# Side chains at the interface of a minibinder and a fish ribonuclease domain

The target is a ribonuclease A-domain protein from the fish group Protacanthopterygii. Its binding site spans helix, strand and loop, and mixes basic and acidic side chains with histidines and nonpolar patches. All structures and binding outcomes described here come from computation, and none has been measured.

Target sequence: MKHFGVFPLVISLLLGSQGIKGYSNNEPCQKSRCNNCHNQFLHKHVRPGTPTTTDRNAWEKYLRENNDCKRPTQSFLNPNDRERVDAVCSSSGGKTYKGNLCISRSPFKFLTVRSDPGTCGVSSVREETKHLILACEALENRCVPVHFEGNREGSNTRPYFFGSG

The starting minibinder, 67 residues long: DDDSDDSPDGISFSALRFRLQRRLRARQEILAEAISSGSADELDFALALFANEDFQEDLRIFRRRLQ

Predicted structure:
Amino acid sequence: MKHFGVFPLVISLLLGSQGIKGYSNNEPCQKSRCNNCHNQFLHKHVRPGTPTTTDRNAWEKYLRENNDCKRPTQSFLNPNDRERVDAVCSSSGGKTYKGNLCISRSPFKFLTVRSDPGTCGVSSVREETKHLILACEALENRCVPVHFEGNREGSNTRPYFFGSG
Amino acid sequence: DDDSDDSPDGISFSALRFRLQRRLRARQEILAEAISSGSADELDFALALFANEDFQEDLRIFRRRLQ
């Protein structure tokens, strides 16, 4: 659209509110096709019994003992935060972000572990404090996280760029 | 949604395919919006979603199932 002075502002308000029509089947909390995916998410990212420090040797021992280095980058949340993590997919703990993604209202502390899938050698363990971006799907009338999609600094946690519903 | 879980990875092929297709569409949407907005931060985030380990692991499982 070509715009002139005052007229484009009014047109922008009327037309711009449409935004990019989302993929309606891609909203948060749509029916999951994977009954076990929430449990898999918890096992991957909210697991009890991991090391709680950034000590590379402790993490290397842990990953080798558990045969768990096939994923070269892993993020481990504190298992005491499980209820807060689940709540990211609800209005109490999160906001819609894009597609079926929700972003947490508050940051989480977690560990990011980098390892070599061939040797299980650990190259780094970093403690991060960031907002979570999780994929949210409906399982048995509950909206639950099924993927750890990413994380962001607080300044980018506003729920909308525009066109929020 | 009625797929049986008869694989060693605990997910049926059709459910894995559907999950990957859905995750790819979300990534494509986020990338397209980042390009349209011209925000470097949004572009960096959008590109990082393709390197996401849960997504990459699902792709590796899917590729293995194709063999």

Each variant is made from the incumbent, the best design so far, and compared with it. Substitutions carry forward only when their variant becomes the incumbent.

## Around target His147, Lys98 and Glu137

The variant with R19K and D58L is a poorer predicted binder. Binder Arg19 lies against target Cys37 and His147, whereas lysine keeps only Cys37. Binder Asp58 hydrogen-bonds to the same histidine, which a leucine side chain cannot do, and the backbone bond from binder Gly10 to target Gln40 also disappears. A looser hold on His147 is a plausible cause, though the two substitutions cannot be separated.

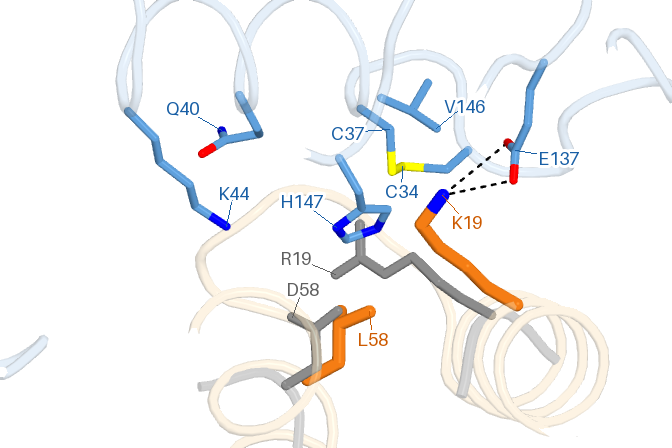
R19K and D58L near target Cys37, Gln40 and His147, with old side chains in gray, new ones in orange and target residues in blue. Throughout, dashed lines are the polar contacts of just the one model drawn; some don't hold up in repeat predictions, and the text doesn't count them.

Together, E33L and L49A are predicted to be harmful. Binder Glu33 forms a salt bridge with target Lys98, while binder Leu49 only grazes target Glu149. The variant cannot be placed reliably on the target, so its contacts are unknown. Losing the charge pair may matter, as may shrinking a side chain in helix 3.

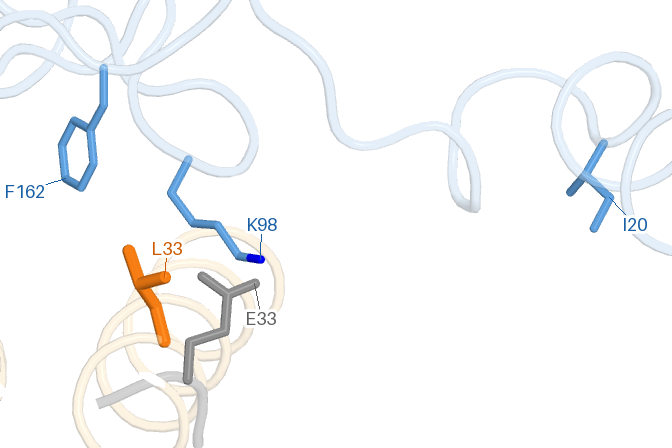
E33L beside target Ile20, Lys98 and Phe162.

R22P with E53K gives a far poorer predicted binder. Binder Arg22 pairs with target Glu137 and hydrogen-bonds to the target backbone at Asn25 and Glu27; binder Glu53 rests on target Arg71, Pro72 and Thr73. No dependable pose emerges for the variant. Proline may disrupt helix 2, and lysine may be repelled by Arg71.

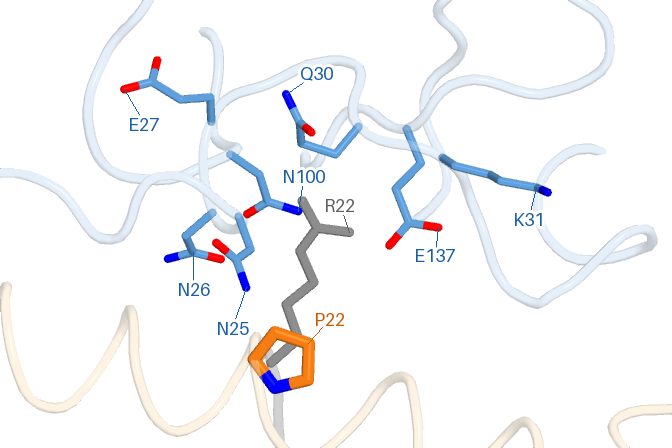
R22P, with the variant laid onto the earlier pose, near target Asn25, Glu27, Asn100 and Glu137.

## The loops bearing target Arg71 and Arg33, and the surface between

R60E is predicted to be harmless, and the incumbent stays. Binder Arg60 only skims target Lys70, Arg71 and Pro72, and glutamate finds no lasting partner, although the pose shifts. An acid near basic residues does not automatically make a salt bridge.

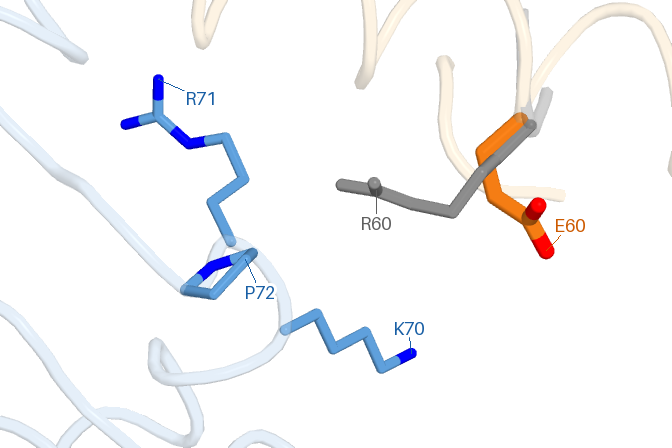
R60E near target Lys70, Arg71 and Pro72.

Combining F18V and D41I leaves predicted binding about the same. Valine gives up the contact between binder Phe18 and target Arg33, and binder position 41 hardly reaches target Arg152 with either side chain. The aromatic contact appears dispensable, though rearranged contacts at binder Glu53 could compensate.

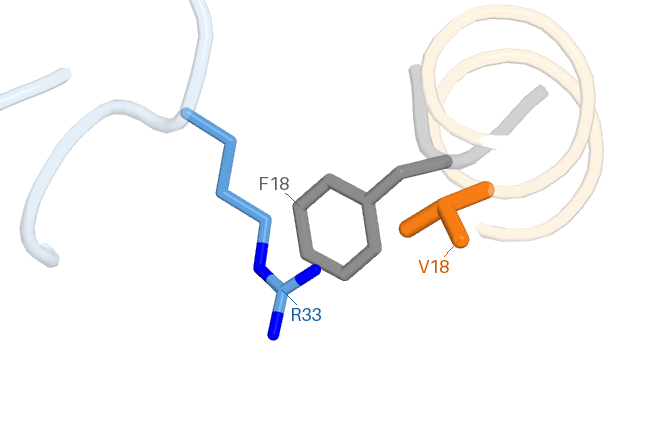
F18V beside target Arg33.

D1E is predicted to be neutral. The binder's first residue brushes target Arg33 as aspartate and makes no persistent contact as the longer glutamate, so little seems at stake.

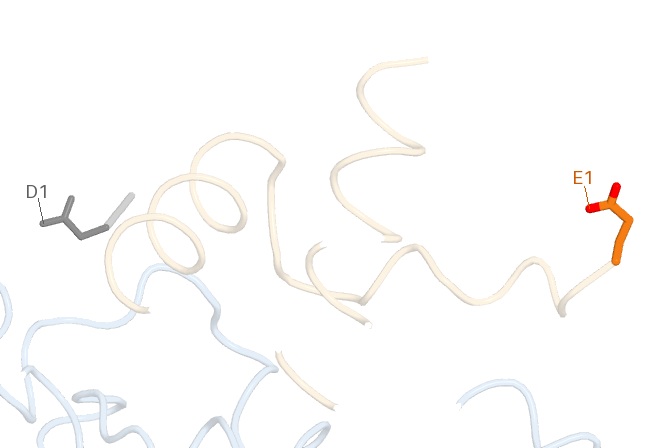
D1E, with the old binder laid onto the new pose and no target residue close enough to draw.

With R19H and R22V, the design is an equally good predicted binder. In a shifted pose, binder position 19 trades target Cys37 and His147 for Cys34. Binder Val22 lacks the arginine's polar bonds but leans on target Tyr23 and Asn25, and binder Phe18 also reaches Tyr23. The new packing may offset the losses.

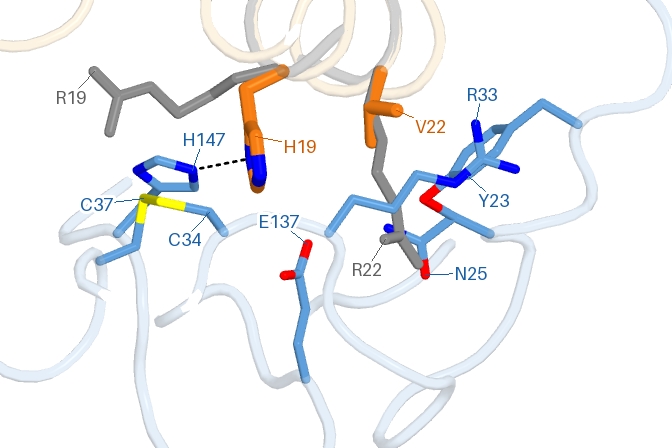
R19H and R22V, with the old binder laid onto the new pose, near target Tyr23, Asn25, Cys34 and His147.

E53L is predicted to be harmful. Where binder Glu53 touches target Arg71, Pro72 and Thr73, leucine retains only Pro72. Elsewhere, binder Arg23 loses its hydrogen bond to target His147, and binder Asn52 its packing against target Glu149. A carboxylate probably suits the polar, basic surroundings of position 53 better than a hydrocarbon does.

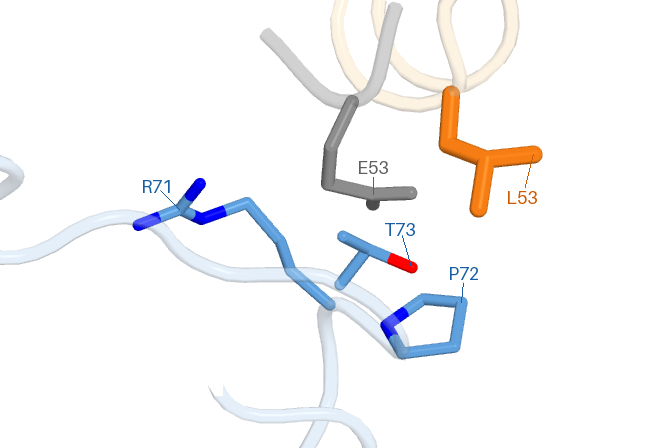
E53L beside target Arg71, Pro72 and Thr73.

D1G makes neither a better nor a poorer predicted binder. Removing the side chain of binder Asp1 costs only its glancing contact with target Arg33, again suggesting that this terminus contributes little.

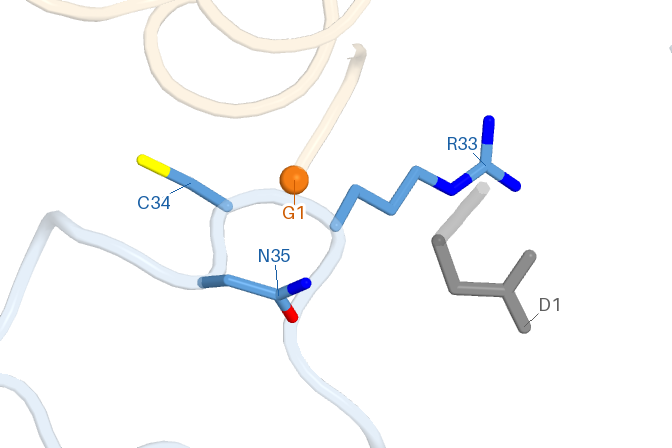
D1G, with the old binder laid onto the new pose, near target Arg33, Cys34 and Asn35.

## Charged partners across the target's face

The pair E33K and D58H is predicted to be very harmful. It removes the binder acids that engage target Lys98 and His147, and the resulting pose is too uncertain to read. Placing lysine opposite Lys98 plausibly turns attraction into repulsion, but the bulkier histidine may share the blame.

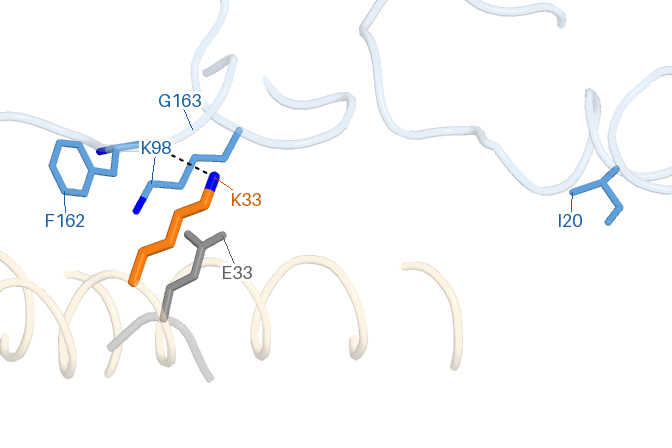
E33K near target Ile20, Lys98 and Phe162.

D54A and E57H together are predicted to be harmless. Binder Asp54 bonds to target His45, Arg71 and the Phe148 backbone, and binder Glu57 forms salt bridges with target Lys44 and Arg71. Neither replacement holds a contact, but the pose shifts and binder Asp3 pairs with Arg71. One acid may be standing in for the others, so this does not show that they are idle in the original pose.

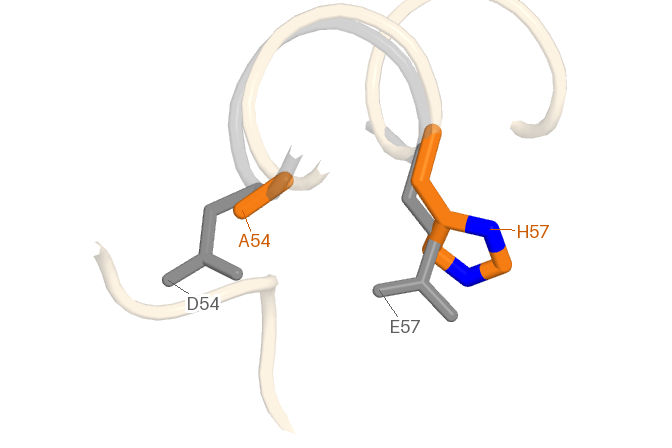
D54A and E57H, with the old binder laid onto the new pose and no target residue within drawing range.

R23T yields a far better predicted binder, which becomes the incumbent. Binder Arg23 forms salt bridges with target Glu137 and Glu149 and hydrogen-bonds to target His147; threonine simply sits against Glu149. Meanwhile, binder Ile11 gains target Cys37, binder Arg27 bonds to the Glu149 backbone, and binder Glu53 shifts its packing toward target His45. A compact residue here may let the rest of the interface settle, outweighing the lost charge pairs.

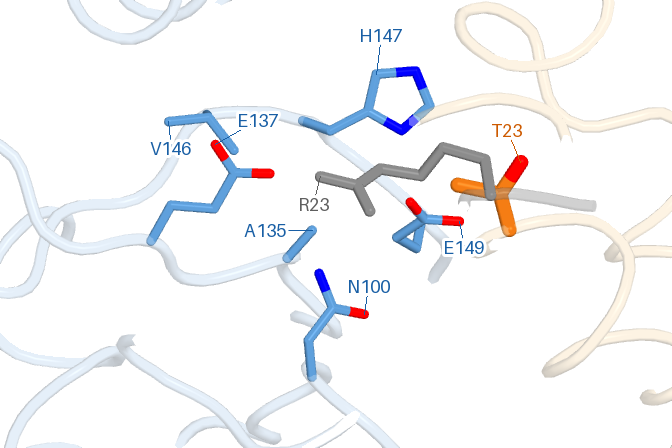
R23T among target Glu137, His147 and Glu149.

## Around target Leu101, Glu149 and Tyr97

A26I is predicted to be helpful and is carried forward. Binder Ala26 scarcely reaches target Leu101, whereas isoleucine presses against both Leu101 and target Lys98. Filling this space with nonpolar surface seems worth the accompanying losses: binder Arg22's bond to target Asn25, and binder Thr23's packing against target Glu149.

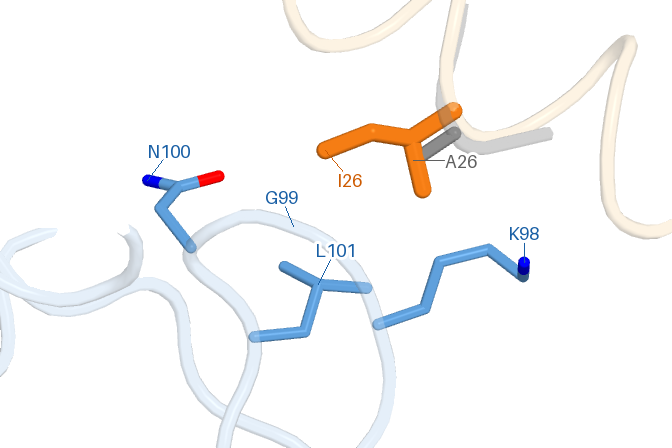
A26I beside target Lys98, Gly99, Asn100 and Leu101.

Adding D5E and N52M makes a better predicted binder, and both join the incumbent. Binder position 5 loses its hydrogen bond to the backbone of target Asn35. At binder position 52, asparagine's bonds to the backbone of target Phe148 and Glu149 give way to methionine lying along Phe148, Glu149 and Gly150. Broader packing by this flexible side chain is a reasonable explanation, but neither substitution is tested alone.

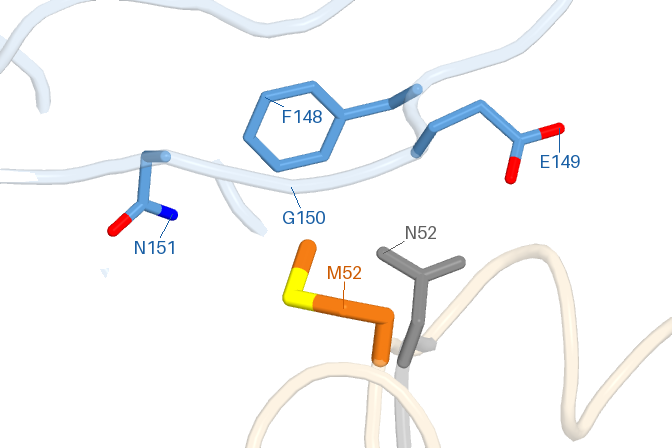
N52M alongside target Phe148, Glu149 and Gly150.

F45H is predicted to be harmless and is not retained. Binder Phe45 nestles against target Tyr97, Ile133 and Arg152. Histidine loses Ile133, keeps Arg152 and hydrogen-bonds to Tyr97, apparently an even trade of nonpolar contact for polar.

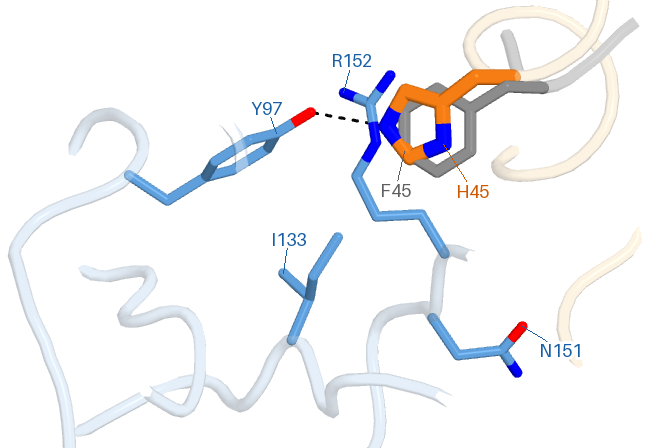
F45H among target Tyr97, Ile133 and Arg152.

The reversion T23R produces a poorer predicted binder. Binder Thr23 now hydrogen-bonds to target Glu149; arginine makes a salt bridge there and touches target His147. However, the pose shifts, binder Ile11 leaves target Cys34 and Cys37, and binder Glu53 leaves target His45. This supports the inference that arginine's local contacts come at the expense of the overall fit.

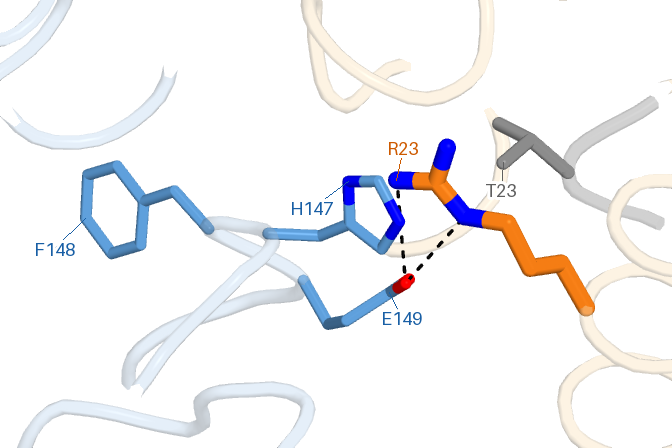
T23R beside target His147, Phe148 and Glu149.

## The target's histidines and the binder's first helix

R19H paired with D58E is predicted to be harmful. Both binder positions keep their contacts with target His147, packing at 19 and a hydrogen bond at 58, although binder Asp54 no longer rests on that ring. The contacts explain little here. Since R19H is tolerated in another pairing and pose, the longer acid is a suspect, but an unproven one.

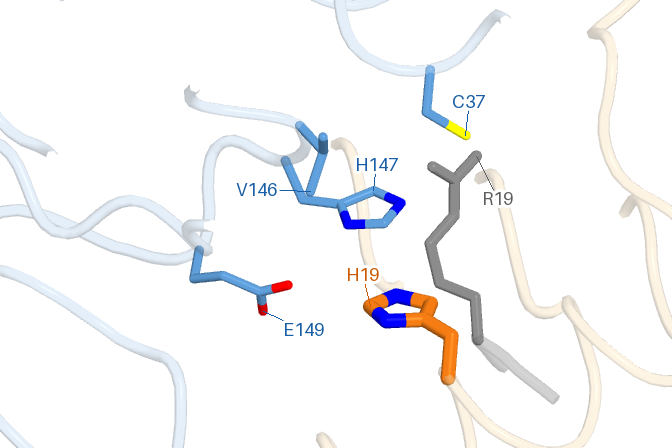
R19H near target Cys37, Val146 and His147.

E53D gives a comparable predicted binder, so the incumbent stands. Binder Glu53 now pairs with target Arg71, hydrogen-bonds to target Ser75 and touches target His45, Thr73, Gln74 and Phe148. The shorter aspartate keeps only the salt bridge and Thr73, and binder Asp54 loses its own bridge to Arg71. Taken with the leucine result, this suggests that charge matters more than reach.

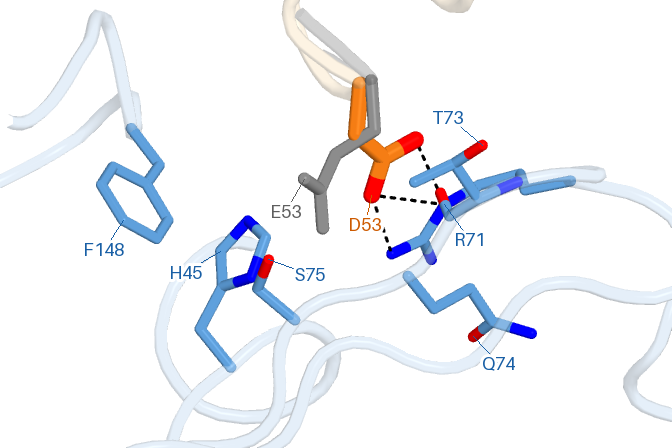
E53D among target His45, Arg71, Thr73 and Ser75.

P8A is predicted to be neutral and is left behind. Neither proline nor alanine at this position in the binder's first helix holds any contact with the target.

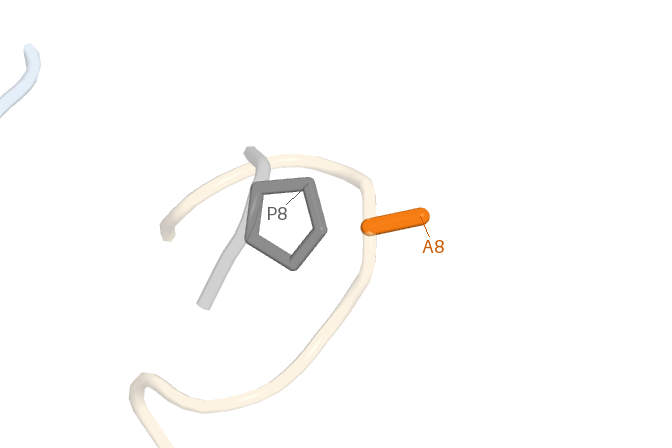
P8A, with no target residue near enough to draw.

## The whole interface

The best design overall carries D5E, R23T, A26I and N52M. It is a far better predicted binder than the start, and its interface is modelled with confidence.

Its sequence: DDDSEDSPDGISFSALRFRLQRTLRIRQEILAEAISSGSADELDFALALFAMEDFQEDLRIFRRRLQ

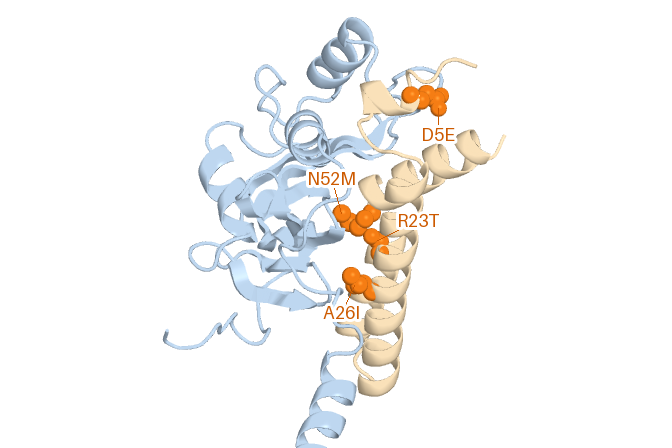
The final complex, with the target in pale blue, the binder in pale orange and side chains that differ from the start as orange spheres.

The predictions favor close fit along the binder's second helix: a compact threonine at 23 against target Glu149, and a nonpolar isoleucine at 26 against target Lys98 and Leu101. These preferences rest on single substitutions. Methionine at binder position 52, covering target Phe148 to Gly150, is favored with less certainty. Either phenylalanine or histidine serves as the ring at binder position 45.

Around this packing, the predictions favor binder acids: glutamate or aspartate at 53 near target Arg71 and, judging only from paired substitutions, Glu33 opposite target Lys98 and Asp58 at target His147. Binder Asp54 and Glu57 also engage the basic patch around Arg71, though a shifted pose can manage without them. Binder positions 1, 8 and 60 tolerate the substitutions tried.

The choices to avoid on the binder are arginine at 23 and leucine at 53 and, more tentatively, proline at 22, lysine at 33 or 53, and other replacements of Glu33 or Asp58. In these models, a side chain's effect on the seating of the whole binder can matter more than the bonds it makes itself.